# Mutating a nanobody against a Halostella HalOD1 protein

The target was the HalOD1 output domain-containing protein from Halostella.

Target sequence: MNCLQSPNETADGDDLVVRIAERVAEADGVDPMALPPLAEVLDADLLERLLDSADTSVSVGFEYHGHTVVVCGEGEIQLK

Starting nanobody, numbered sequentially along the chain: EVQLVESGGGLVQAGGSLRLSCVASGIPISSSPKAWYRQPPGNERDWVATIIQNMMVYADSVKGRFTVSRDNAKNTLYLQMNSLEPEDTATYYCWDGETEIWGQGTLVTVSS

A model of the two together, with the target as the first chain:
């Protein structure tokens, strides 16, 4: 299974970063602008390259603002 | 000398859990990407999970069931395996991405 952004959709390079921040902010009941920038926690370009691999479907996990965040190759975001 | 030594393998019932350990010597566990691979009986070695920087990357076949982590104070890489299935039966290997050194492996057998 490929990236959530599908073959026919052009994605802004920051859509995933925004969606992660929004999900974490929603879980904590805060404004996304109150969270530390995701770039201070991880290399967002590396995250996107790992998820965009055409050869395998992978999941990427990391810690952000007290949550374990898991992102799959389809772009689905889960909080643990 | 750089060494990776796996432990924690064994026989477990389907649905069970195991935690594998990989103790590194001669290289910090945090200094470069580290990975777990597995080789099912009679098959090629397959990638399972990687820890790189502060991200944990998983093959689709193990997502949601396996967790890779590390403890820098103990210089140890871990693989927590939950909800084990018979197809998870394999020898599990630790691998360092900088030196390209493998451990000797630890056998996990999952019975139905």
């Amino acid at each position: 299974m490929n990236c959530l952004q599908s073959p026919n959709e052009t994605a802004d390079g920051d859509d995933l970063v925004v969606r992660i921040a929004e999900r974490v902010a929603e879980a904590d009941g805060v404004d996304p602008m109150a969270l530390p920038p995701l770039a201070e926690v991880l290399d967002a370009d590396l995250l996107e390259r790992l998820l965009d691999s055409a050869d395998t479907s992978v999941s990427v996990g990391f810690e952000y603002h007290g949550h374990t965040v898991v992102v799959c190759g389809e772009g689905e975001i889960q909080l643990k | 000398e750089v060494q990776l030594v796996e432990s924690g393998g064994g026989l477990v019932q389907a649905g069970g859990s195991l935690r594998l350990s990989c103790v590194a010597s001669g290289i910090p566990i945090s200094s470069s990407p580290k990975a777990w691979y597995r080789q099912p009986p009679g098959n090629e070695r397959d990638w399972v999970a990687t820890i790189i920087q502060n991200m944990m990357v998983y093959a689709d076949s193990v997502k949601g069931r396996f967790t890779v982590s590390r403890d820098n104070a103990k210089n140890t890489l871990y693989l927590q395996m939950n909800s084990l299935e018979p197809e998870d039966t394999a020898t599990y290997y630790c691998w360092d991405g900088e030196t390209e050194i493998w451990g000797q492996g630890t056998l996990v057998t999952v019975s139905s």

All structures and outcomes here came from computed predictions of the interface, not from measurements.

## 1. Q53P

Binder Gln53, in CDR2, only grazed target Asp43 and Leu46. The predicted consequence of Q53P was much weaker binding, and the starting design remained the baseline.

The variant could not be placed on the target with confidence. Since glutamine had made so little contact, the likely cause lay in the backbone: proline restricts its angles and lacks an amide hydrogen, which may have distorted CDR2.

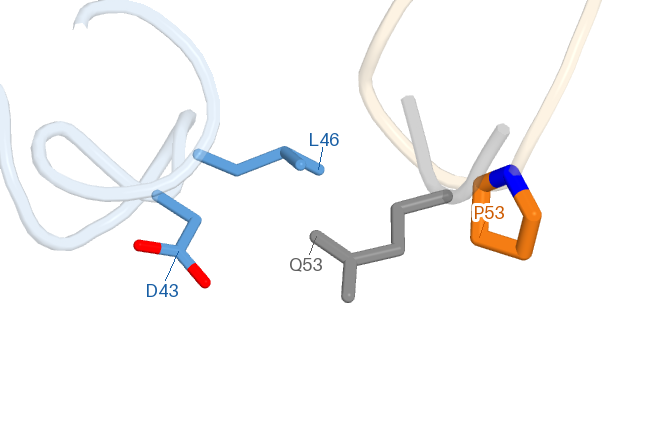
Q53P is shown with the old side chain in gray, the new one in orange, and target Asp43 and Leu46 in blue. In every panel, a dashed line is a polar contact in that particular model; the description keeps to bonds found in a majority of the models.

## 2. Y58S

Binder Tyr58, in CDR2, formed a backbone-to-backbone hydrogen bond with Ser59 in a target strand. With Y58S, the modelled complex stayed about as stable as before, and the mutation was not kept.

Serine made the same hydrogen bond, which needs no particular side chain. The tyrosine ring had apparently contributed little.

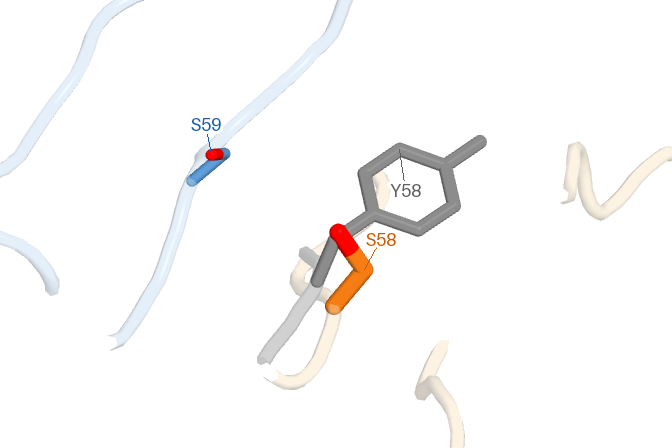
Y58S is shown beside target Ser59.

## 3. Y58W

Tryptophan replaced the same binder tyrosine, whose only steady contact was the backbone bond to target Ser59. The Y58W form was predicted to grip the target more tightly, and it became the baseline.

Trp58 retained the bond and also lay against target Ser59, Gly61 and Val70. Glycine leaves an open patch on the face of a strand, and the broad indole ring probably covered surface that neither tyrosine nor serine did.

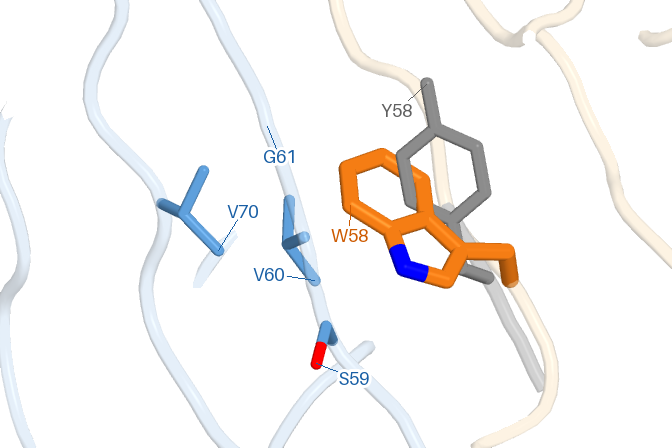
Y58W is shown with target Ser59, Val60, Gly61 and Val70.

## 4. V57G

Binder Val57, in CDR2, nestled against Leu50 in a target helix and Val58 and Val60 in a target strand. When the binder took on V57G, its predicted engagement was severely impaired, so valine stayed.

No reliable bound arrangement emerged. Glycine probably left a gap among these hydrophobic side chains, and its flexibility may also have loosened the binder segment that paired with the target strand.

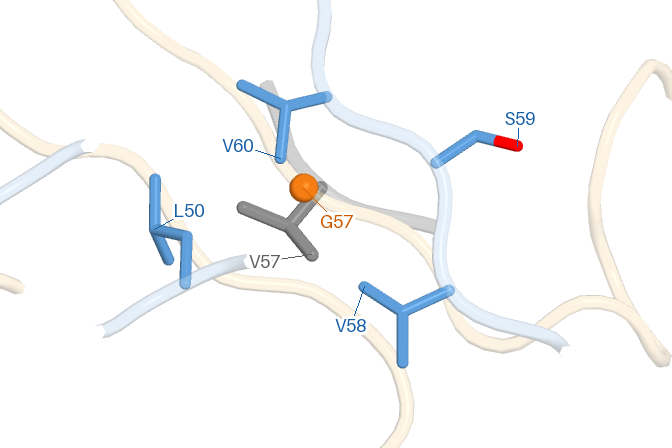
V57G is shown with target Leu50, Val58, Ser59 and Val60.

## 5. N54L

Binder Asn54, in CDR2, hydrogen-bonded to the backbone of target Val41. Within the binder, the N54L change decreased the computed affinity, and it was dropped.

Leucine rested against Val41 but made no hydrogen bond. The old and new side chains are similar in size, so the loss suggested that the polar amide was worth more here than a nonpolar contact.

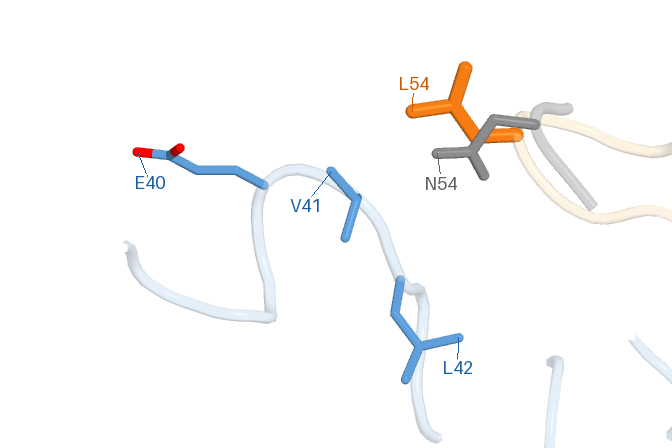
N54L is shown with target Glu40, Val41 and Leu42.

## 6. M56R

The backbone of binder Met56, in CDR2, was hydrogen-bonded to that of target Gly61. When M56R was made, predicted binding went up, and the baseline became M56R+Y58W.

Arginine kept the backbone bond and added a salt bridge to target Glu63, farther along the same strand. Binder Trp58 also gained contact with target Val60. The long, positively charged side chain reaching an acidic partner was the likeliest source of the gain.

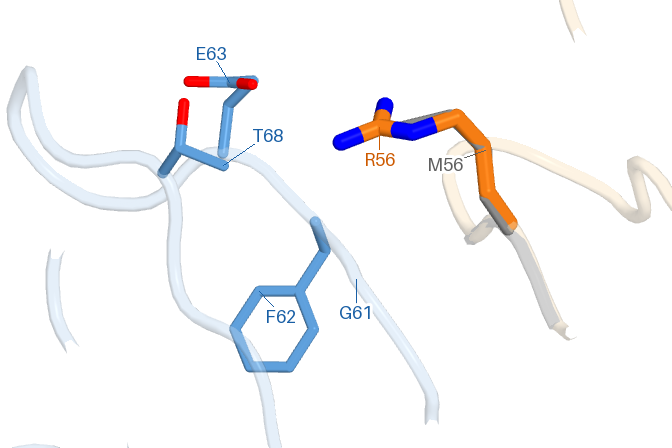
M56R is shown with target Gly61, Phe62, Glu63 and Thr68.

## 7. P28L

Binder Pro28, in CDR1, had no lasting contact with the target. The computed consequence of P28L was essentially preserved binding, and the baseline did not change.

Leucine found no partner either. The position lay away from the interface, which probably explained why exchanging a rigid residue for a more flexible one mattered so little.

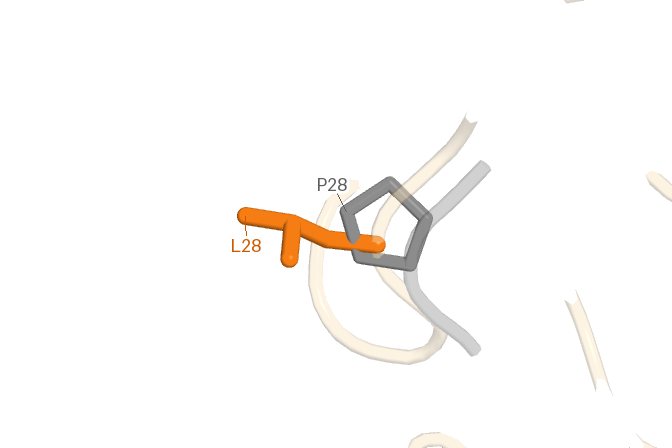
P28L is shown with no target residue close enough to be drawn.

## 8. I52A

Binder Ile52, in CDR2, leaned on Leu46 in a target helix. Owing to I52A, the modelled complex weakened sharply, and isoleucine was retained.

Alanine made no steady contact with the target. Its methyl group was presumably too short to reach Leu46, and the missing bulk may also have left the rest of CDR2 less well supported.

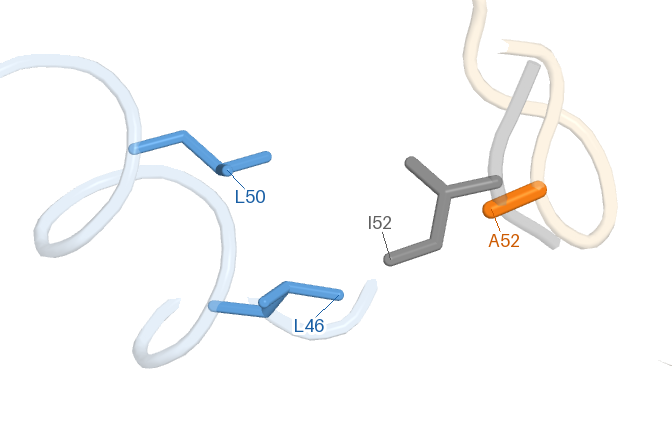
I52A is shown with target Leu46 and Leu50.

## 9. G97S

Binder Gly97, in CDR3, did not consistently touch the target. The G97S form was predicted to hold the target about as tightly as the baseline did, and it was not carried forward.

Serine also stayed clear of the target. Elsewhere, binder Asn54 picked up a contact with target Leu42, but this brought no evident benefit.

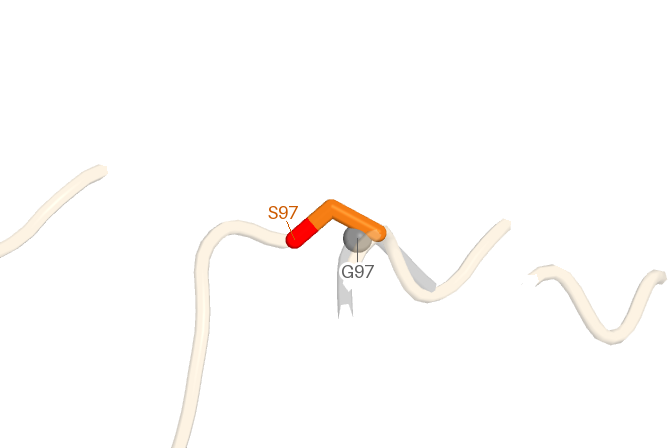
G97S is shown with no target residue near enough to appear.

## 10. R56L

Binder Arg56 held the backbone bond to target Gly61 and the salt bridge to target Glu63. Once the binder took on R56L, its expected engagement was impaired, so arginine stayed.

Leucine preserved only the backbone bond, as the original methionine had. Both uncharged residues fell short of arginine, which supported the inference that pairing with Glu63 gave this side chain its value.

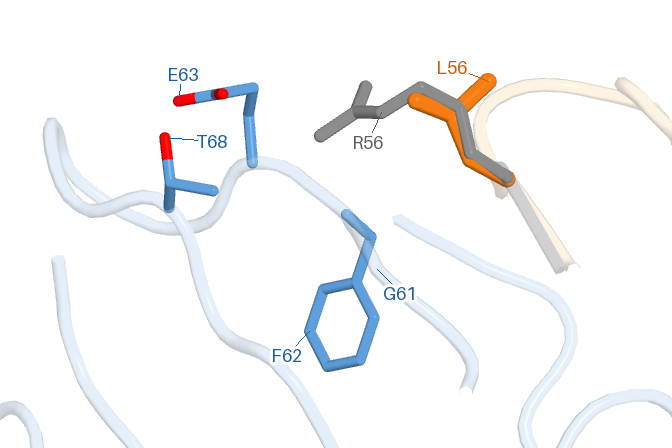
R56L is shown with target Gly61, Phe62, Glu63 and Thr68.

## 11. I29V

Binder Ile29, in CDR1, had no regular partner on the target. The I29V change did not appreciably alter the predicted affinity, and the baseline stood.

Valine likewise made no steady contact. Trimming a branched hydrophobic side chain by one carbon, away from the interface, apparently left the binding surface undisturbed.

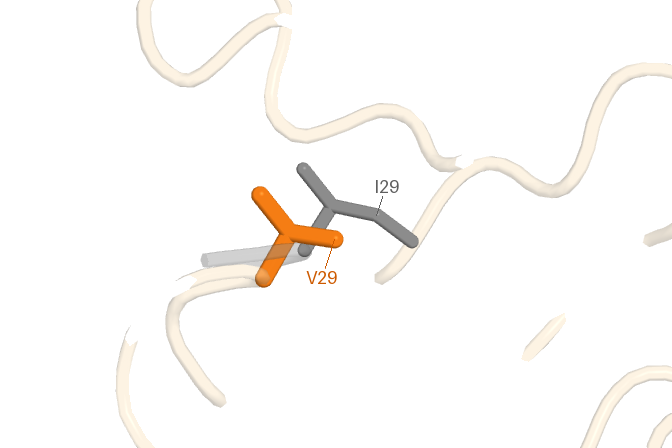
I29V is shown with no target residue within drawing distance.

## 12. N54F

Phenylalanine replaced binder Asn54, the hydrogen-bond partner of the target's Val41 backbone. When N54F was made, computed binding went down, and the variant was set aside.

The ring pressed against Val41 without replacing the bond. In addition, binder Met55 lost contact with target Leu47, and binder Val57 with target Leu50. Leucine and phenylalanine had both given up the hydrogen bond, making that the likely shared cause, and the bulkier ring may also have nudged CDR2 away from the helix.

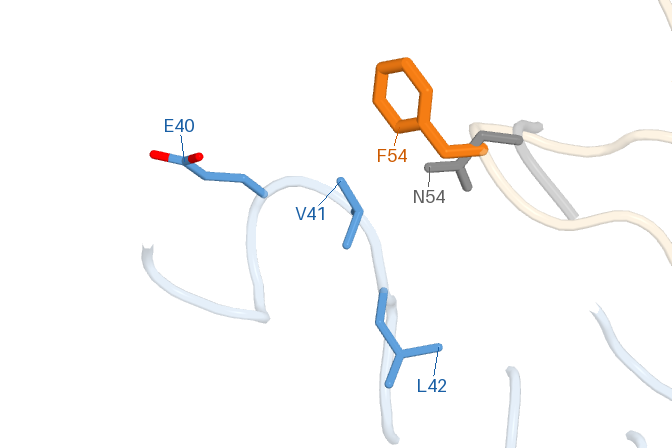
N54F is shown with target Glu40, Val41 and Leu42.

## 13. A59G

Binder Ala59, next to Trp58 in CDR2, only brushed Ser57 in a target loop. The predicted consequence of A59G was strengthened binding, and the baseline became M56R+Y58W+A59G.

Glycine made only glancing contact with target Ser57 and Val58, too little to explain the gain. Losing the methyl group or freeing the backbone might have let neighboring residues settle better against the target.

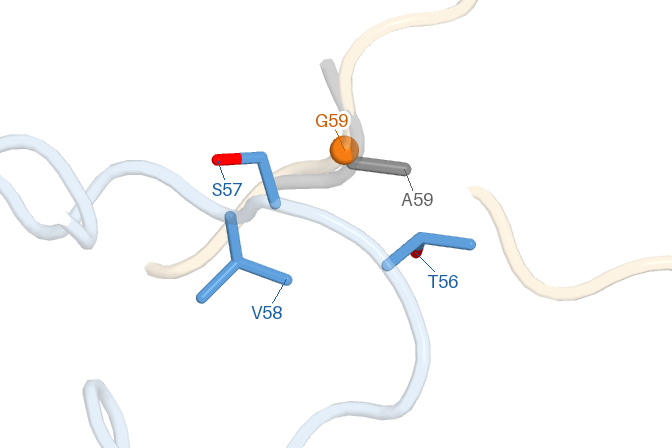
A59G is shown with target Thr56, Ser57 and Val58.

## 14. R56W

In this baseline, binder Arg56 lay against target Gly61, bonded to its backbone and formed the salt bridge with target Glu63. Owing to R56W, the modelled complex weakened, and arginine was kept.

Tryptophan maintained the backbone bond and spread over target Gly61, Phe62, Glu63 and Thr68, but the salt bridge was gone. The wider contact apparently could not make up for the charge pair, in line with the results for methionine and leucine.

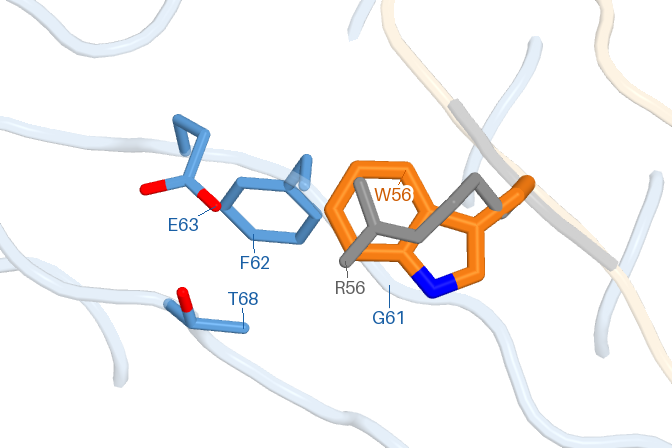
R56W is shown with target Gly61, Phe62, Glu63 and Thr68.

## 15. W58Y

Binder Trp58 bonded to the backbone of target Ser59 and covered target Ser59, Val60, Gly61 and Val70. The W58Y form, which restored the starting residue, was predicted to grip the target far less tightly, and the baseline held.

Tyrosine kept only the backbone bond, again pointing to the indole's packing as the useful feature. The loss was larger than the earlier gain from Y58W, perhaps because the interface relied more on tryptophan once Arg56 and Gly59 were in the binder.

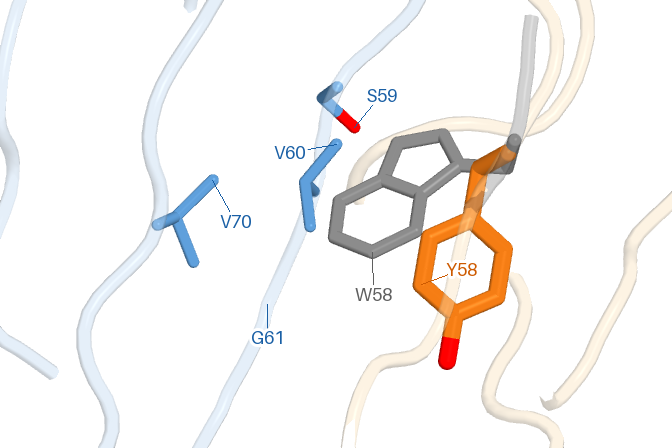
W58Y is shown with target Ser59, Val60, Gly61 and Val70.

## 16. W58F

Phenylalanine replaced binder Trp58, whose indole lay across target Ser59, Val60, Gly61 and Val70. When the binder took on W58F, its predicted engagement was impaired, and tryptophan stayed.

Only the backbone bond to target Ser59 survived. An aromatic ring alone seemed insufficient, probably because this patch needed the reach of tryptophan's fused rings. The contacts did not explain why phenylalanine cost less than tyrosine.

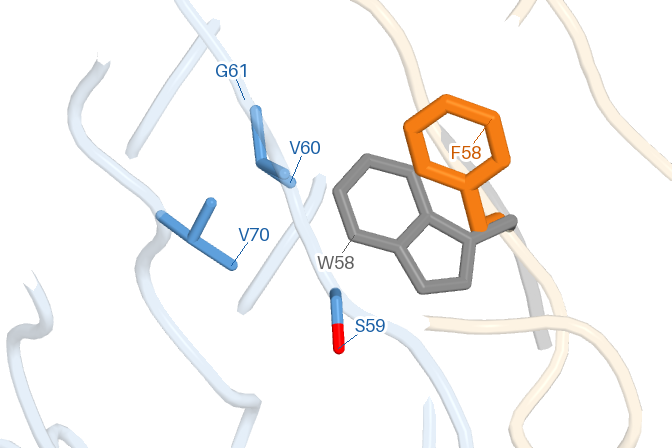
W58F is shown with target Ser59, Val60, Gly61 and Val70.

## The final design and what the predictions favored

The best design was M56R+Y58W+A59G. It was predicted to bind far better than the starting nanobody, and its interface was modelled with confidence.

Final sequence: EVQLVESGGGLVQAGGSLRLSCVASGIPISSSPKAWYRQPPGNERDWVATIIQNMRVWGDSVKGRFTVSRDNAKNTLYLQMNSLEPEDTATYYCWDGETEIWGQGTLVTVSS

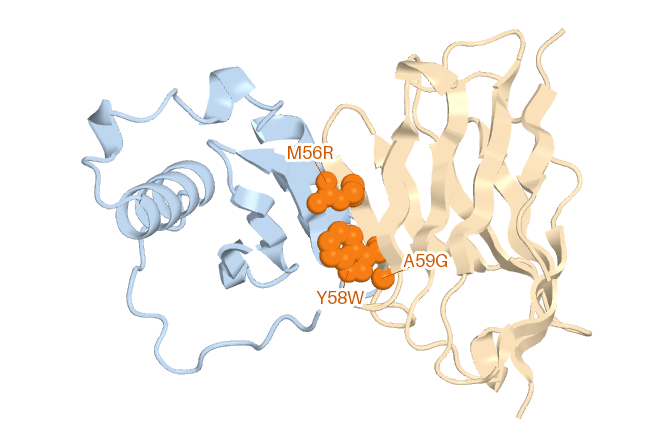
The whole final complex is shown with the target in pale blue, the binder in pale orange, and the side chains changed by M56R+Y58W+A59G as orange spheres.

The predictions favored a binder whose CDR2 ran alongside the target strand, with the backbones of binder residues 56 and 58 bonded to target Gly61 and Ser59. Those bonds survived every substitution at the two positions, so the side chains appeared to make the difference. Position 56 did best with positively charged arginine facing target Glu63, and position 58 with tryptophan covering the patch around target Gly61 and Val70. Glycine was preferred to alanine at binder position 59, for reasons that remained unclear.

The models also favored substantial hydrophobic side chains between the target's helix and strand: binder Ile52 against target Leu46, and binder Val57 against target Leu50, Val58 and Val60. Binder Met55 touched target Leu46, Leu47, Leu50, Val60 and Phe62, although its contribution was never tested. Nor were the framework contacts, made by binder Trp47, Asp60, Lys63 and Gly64 with target Val58, Ser57, Asn2 and Met1, respectively. At binder position 54, the preference was for a polar side chain, asparagine, that could bond to the backbone of target Val41.

The mutations tried in CDR1 and CDR3 made little predicted difference. Within CDR2, the predictions argued against proline at 53, cutting back the side chains at 52 or 57, smaller aromatic rings at 58, and trading the hydrogen bond at 54 or the salt bridge at 56 for hydrophobic bulk.